# Side-chain swaps in a minibinder against a fungal polyketide cyclase/dehydrase

The surface covered by this binder was largely hydrophobic, a patch of phenylalanine, leucine, isoleucine and methionine side chains spread over strands, loops and helical segments. It belonged to a polyketide cyclase/dehydrase from Dikarya, represented here by a sequence that may be a single domain. The binder was a three-helix miniprotein of 66 residues. All structures and outcomes below came from computational prediction, and none was tested by experiment.

Target sequence: MGVRIETTPIEINASPERVREVMLEFAKIPEWHQAQFKSLSVPSGKNAKDLVPGDKLDVSLSSGMSFSPTILENTPARLMWRGSLPFIFTGDHAFEFHPSEITPGSTRFAHYEDFSGILSFMMSAKSSSGASAIEGFDKFNKDLKERCESGV

Starting binder: DDFMRILAEGFSGDFSSIRAYIDVVRKLIDYLADLAENGSPEEREELEEAAEELEELKEELEEELD

Folding the sequences together gives this model.
């Protein structure tokens, strides 16, 4: 049984394609978001839009932590990657880009992570680690919304 | 936070050596023991169960060394 950390989906006044495009411009993320991610890069040099399941990312967090998750999905609807210590702690981090059901042409953006493994219980929303992750997801969502809506 | 730092060592490590993986597991076991000393009865129970599972994993990995 796993633990999910998630935020309430938000409305972004830009098309799902535009939101995904902004998200995939990894080199530009530091221009609009500094709270959790220091950098994301593709070690192969491949364009992020061309990543397929099995490809690696290099993630450097503002905390100083670095790791190399594996892409699980990169479709128009979802970007998902996995960081794992087998059996101990696996996190499947997901971003979803859906057409808004409220505002035609806008995006309903979902952001969550599913944890599994022996230590997954430590990421519950009640824990300090889980609460901190939720705050980080919320900040990222807000920053992404502002970037997408600024017309850049 | 020591939990996330220990995990980062595991995520970023090249585990071509079982010994390196065992080191991460041992650090996690030690970390859980420290938390259990300061936890409520409910928190202690969860932490001790997790530590027991990690000990079992560590024993399995150590069998690969000898």

The binder's first helix lay against the target's strands around Met65, Leu85 and Phe89. Its second helix met target Ile88 and Leu119, and its third ran past Phe87, Ile118 and Phe121. Each variant carried one swap and was compared with the template, the best design up to that point.

## Glu46 to Leu

Swapping binder Glu46 for Leu likely left complex formation unaffected. Glutamate, in the third helix, had rested against target Phe121, whereas leucine only grazed the ring. A hydrophobic side chain might seem the natural partner for phenylalanine, but this one made little contact, and the template kept Glu46.

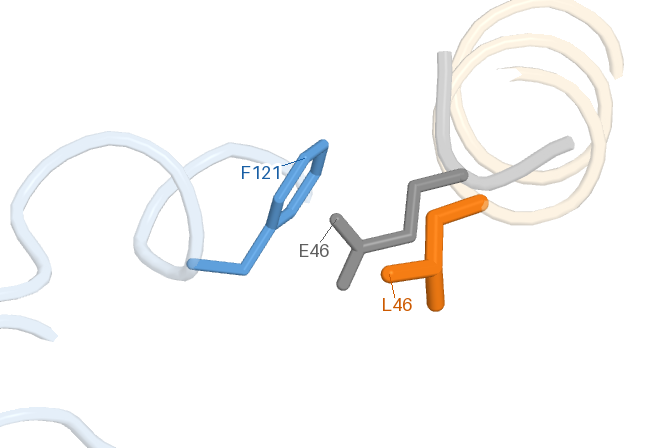
Glu46 to Leu beside target Phe121, with the old side chain gray, the new one orange and the target blue. In every panel, a dashed line is a polar contact in that particular model; some don't hold up in repeat predictions, and the text doesn't count them.

## Glu46 to Ile

With Ile in place of Glu46, predicted affinity was essentially unchanged. Isoleucine did pack against target Phe121, while binder Leu32 lost touch with target Met122. The swap offered no net advantage and was set aside.

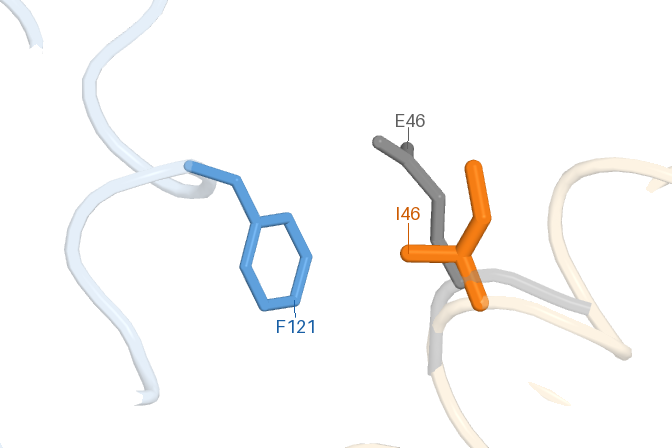
Glu46 to Ile beside target Phe121.

## Leu57 to Met

The swap of Leu57 to Met left the modelled complex about as stable as before. Further along the third helix, leucine had touched target Phe87 and Ile88, and the more flexible methionine reached only Ile88. The Phe87 contact therefore seemed dispensable, although the template retained leucine.

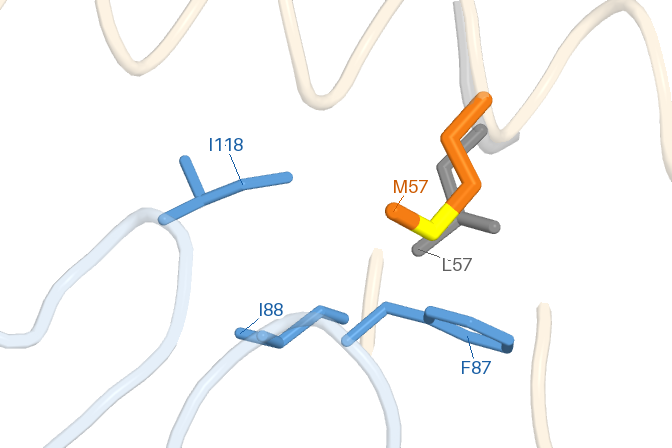
Leu57 to Met near target Phe87, Ile88 and Ile118.

## Leu28 to Phe

The Leu28 to Phe variant was predicted to engage the target more strongly than the template did. Both side chains projected from the second helix onto target Ile88 and Leu119, and binder Leu32 lost its contact with Met122. Since the partners at position 28 were the same, the gain may have come from a broad ring filling the space between them more completely. This variant became the template.

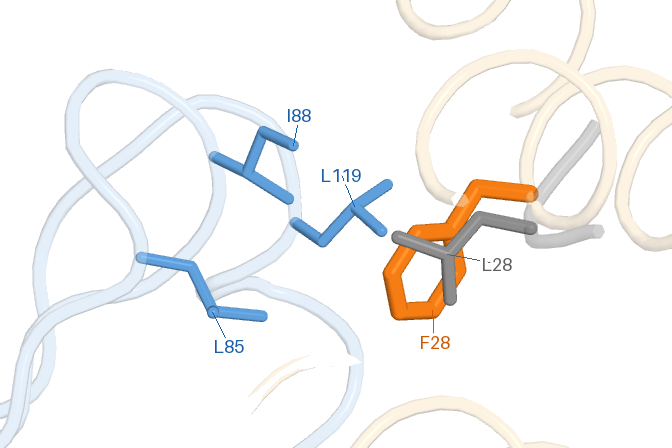
Leu28 to Phe among target Leu85, Ile88 and Leu119.

## Ala8 to Ser

Carrying Ser in place of Ala8, the binder was expected to bind much as the template did. Both small residues sat in the first helix against target Met65. The added hydroxyl appeared to be tolerated without contributing anything, so alanine stayed.

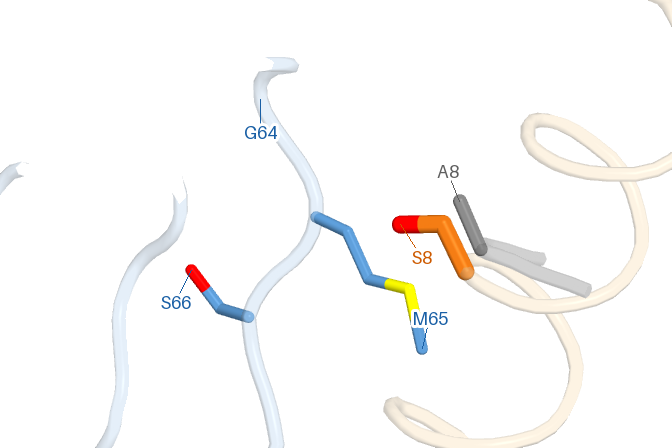
Ala8 to Ser beside target Gly64, Met65 and Ser66.

## Tyr21 to Phe

Changing Tyr21 to Phe likely made little difference to complex formation. From the second helix, tyrosine had hydrogen-bonded to the backbone of target Leu85 and Pro86 and packed against both, as well as Ile88. Phenylalanine, lacking the hydroxyl, kept only the packing on Pro86 and Ile88. The hydrogen bonds may have been worth little because polar groups give up bonds to water to form them. Tyr21 was retained.

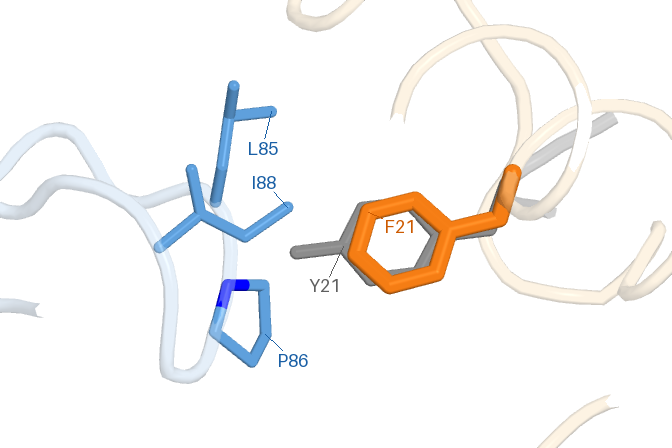
Tyr21 to Phe near target Leu85, Pro86 and Ile88.

## Glu46 to Tyr

Tyr in place of Glu46 kept the computed affinity about level. Tyrosine lay against target Phe121, as glutamate had. Pairing aromatic rings can be favorable, but it brought no evident benefit here, and the swap was dropped.

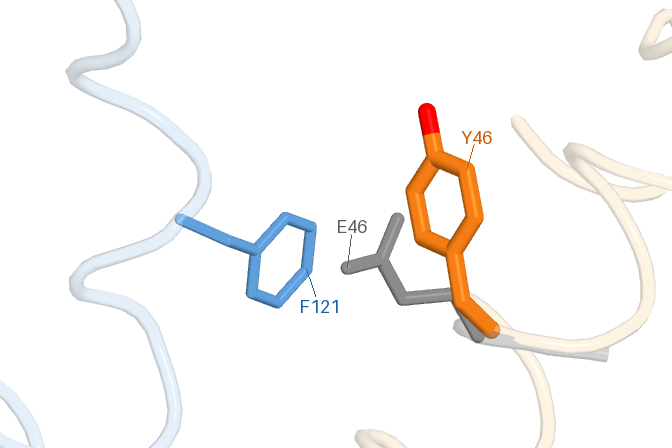
Glu46 to Tyr beside target Phe121.

## Tyr21 to Trp

Replacing Tyr21 with Trp had no clear effect on the predicted stability of the complex. Like phenylalanine, tryptophan packed on target Pro86 and Ile88 while giving up the backbone hydrogen bonds and the Leu85 contact. The site apparently accepted aromatic rings of different sizes. The template was unchanged.

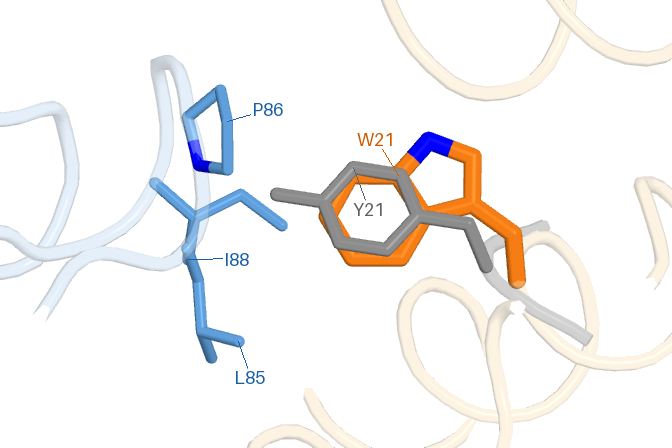
Tyr21 to Trp near target Leu85, Pro86 and Ile88.

## Phe3 to Val

The Phe3 to Val variant engaged the target far less strongly in the prediction. Near the start of the first helix, phenylalanine had spanned target Phe89, Leu119 and Met122. Valine reached only Met122, and binder Leu57 also lost contact with target Ile88. Valine was hydrophobic but probably too short to bridge this part of the surface, so Phe3 stayed.

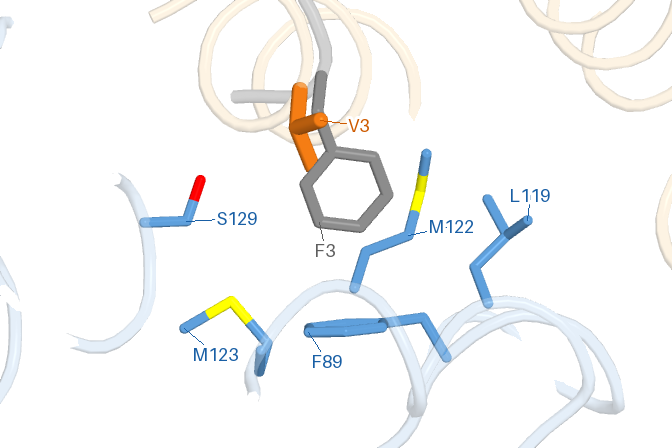
Phe3 to Val near target Phe89, Leu119, Met122, Met123 and Ser129.

## Leu7 to Asp

With Asp replacing Leu7, the design was predicted to be a far weaker binder. Leucine, one helical turn from Phe3, had packed against target Phe89. The variant could not be placed reliably on the target, so its contacts were unknown. A plausible cause was the cost of stripping water from a carboxylate in nonpolar surroundings. The swap was discarded.

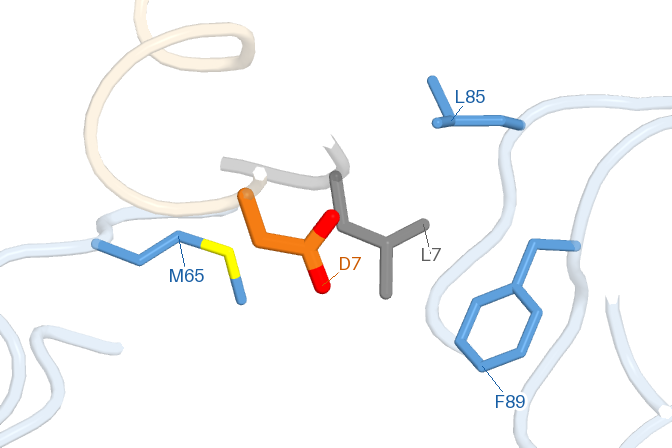
Leu7 to Asp near target Met65, Leu85 and Phe89.

## Phe28 to Met

Exchanging Phe28 for Met likely disfavored complex formation. Methionine held on to target Ile88 but lost Leu119. A slender, flexible chain seemed to fill this space less well than a rigid ring, and the template kept phenylalanine.

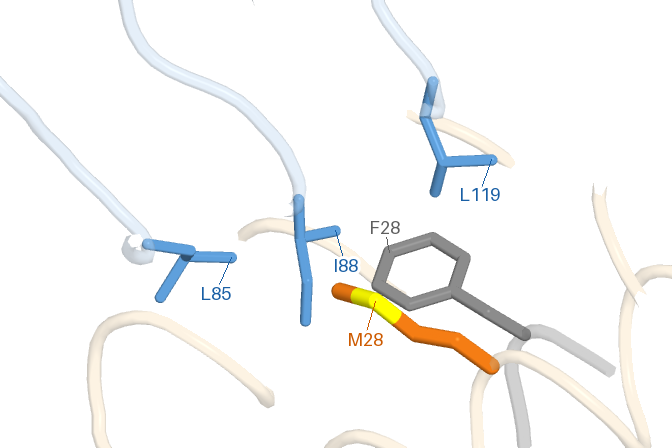
Phe28 to Met among target Leu85, Ile88 and Leu119.

## Glu46 to Asn

Substituting Asn for Glu46 left the expected affinity about where it was. The shorter, neutral side chain scarcely reached target Phe121, suggesting that neither the charge nor the packing of glutamate mattered much. Asparagine was not carried forward.

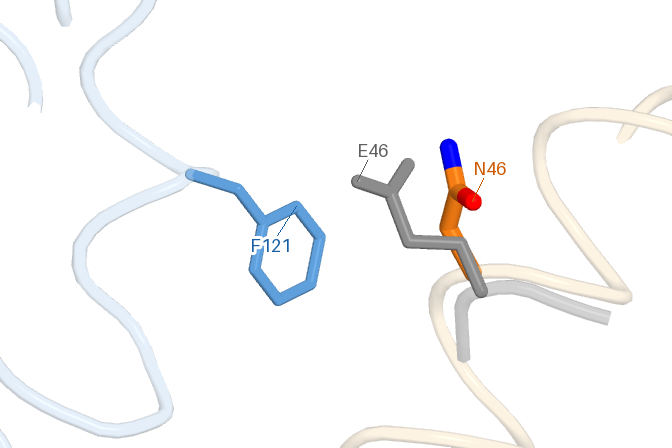
Glu46 to Asn beside target Phe121.

## Leu7 to Phe

The swap of Leu7 to Phe destabilized the modelled complex. Yet phenylalanine kept leucine's contact with target Phe89 and added Met65 and Leu85, so the contacts alone did not explain the loss. The ring may have crowded a space better suited to leucine, which was retained. Touching more of the target did not guarantee a better fit.

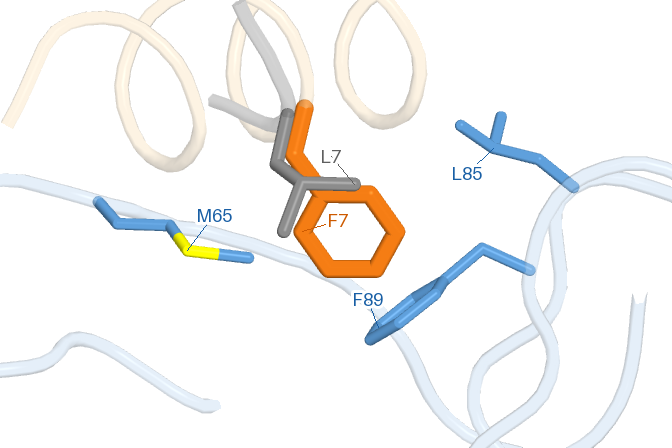
Leu7 to Phe near target Met65, Leu85 and Phe89.

## Glu46 to Leu, revisited

The Glu46 to Leu variant, now built with Phe28 present, was predicted to engage the target about as strongly as the template did. This time leucine packed against target Phe121, as glutamate had. Closer contact still brought no gain, and Glu46 remained.

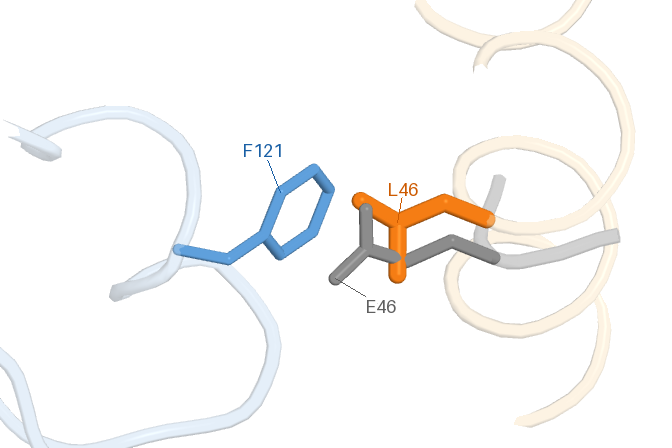
Glu46 to Leu against target Phe121.

## Leu54 to Gln

Carrying Gln instead of Leu54, the design was expected to bind far more weakly. In the template, this third-helix leucine lay against target Ile118, and the variant yielded no trustworthy bound arrangement. A polar amide may have been costly in this greasy region, or it may have upset packing among the binder's own helices. Leucine was kept.

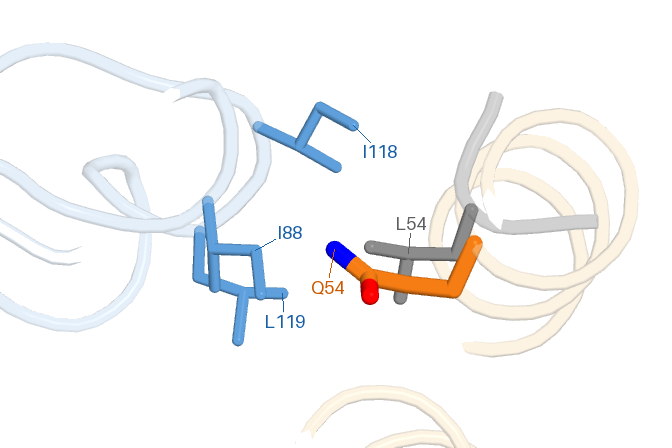
Leu54 to Gln near target Ile88, Ile118 and Leu119.

## Gly10 to Ala

Changing Gly10 to Ala likely favored complex formation, and by a large margin. Glycine, in the first helix, had only brushed target Leu85. Alanine packed against it, and neighboring binder Phe11 gained a contact with target Phe89. The methyl group probably filled a small gap, and because alanine favors helices much more than glycine does, it may also have steadied this segment. This variant became the template.

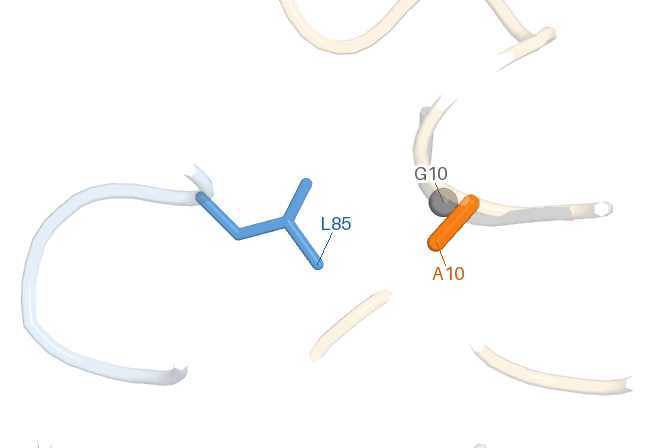
Gly10 to Ala beside target Leu85.

## Glu46 to Asn, revisited

In the new template, Glu46 to Asn again left predicted affinity essentially unchanged. Asparagine now packed against target Phe121, as glutamate did, but the outcome seemed insensitive to that contact. The swap was not adopted.

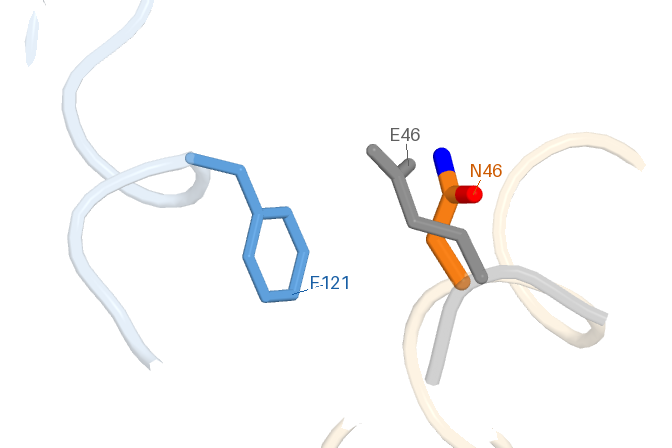
Glu46 to Asn against target Phe121.

## Phe28 to Leu

Returning Phe28 to Leu greatly destabilized the predicted complex. With Ala10 present, phenylalanine had touched target Leu85 as well as Ile88 and Leu119. Leucine lost Leu85, and binder Phe11 lost target Phe89. New contacts of binder Asp1, Met4 and Leu54, with target Ser129, Met123 and Ile88 respectively, did not compensate. Ala10 thus appeared unable to substitute for the ring at position 28, and Phe28 stayed.

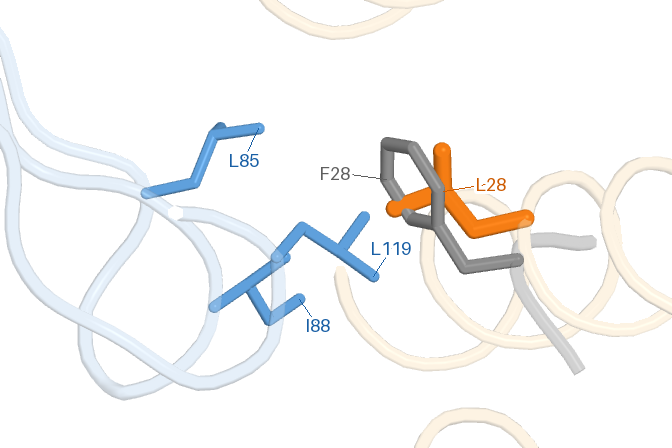
Phe28 to Leu among target Leu85, Ile88 and Leu119.

## Pro41 to Gly

The Pro41 to Gly variant was computed to engage the target about as strongly as the template did. Neither residue, at the start of the third helix, made lasting contact with the target. Any added backbone flexibility seemed to matter little, and proline was kept.

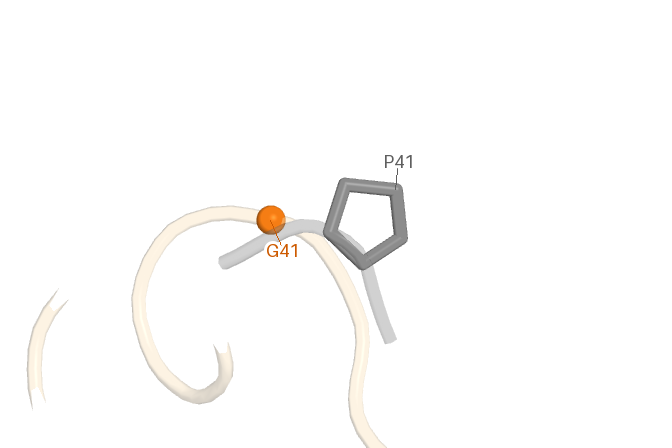
Pro41 to Gly, with no target residue close enough to be drawn.

## The resulting design

The best design carried Leu28 to Phe and Gly10 to Ala. It was predicted to bind far better than the starting binder, with a confidently modelled interface.

Final binder: DDFMRILAEAFSGDFSSIRAYIDVVRKFIDYLADLAENGSPEEREELEEAAEELEELKEELEEELD

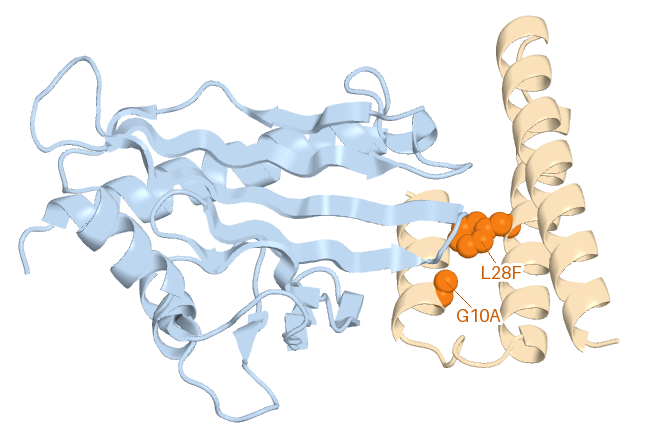
The final complex, with the target pale blue, the binder pale orange and the side chains that differ from the start as orange spheres.

## What the predictions favored

The predictions favored hydrophobic side chains of well-matched size over the target patch formed by Leu85, Ile88, Phe89, Ile118 and Leu119. Large aromatic rings suited binder position 3, which spanned target Phe89, Leu119, Met122 and Met123, and position 28, which joined Leu85, Ile88 and Leu119. Leucine suited position 7 against Phe89 and position 54 against Ile118, while alanine suited position 10 against Leu85. Binder Phe11 also lay broadly across the target's strands, but it was never swapped, so its importance remained untested.

Other positions were permissive. Position 21 accepted all the aromatic residues tried, with or without hydrogen bonds to the target backbone. Position 46 was indifferent to charged, polar and hydrophobic choices, and positions 8, 41 and 57 each tolerated the one alternative examined.

The changes to avoid, according to the predictions, were smaller or more flexible side chains in place of Phe3 or Phe28, a charge or a bulky ring at position 7, a polar side chain at position 54, and glycine at position 10.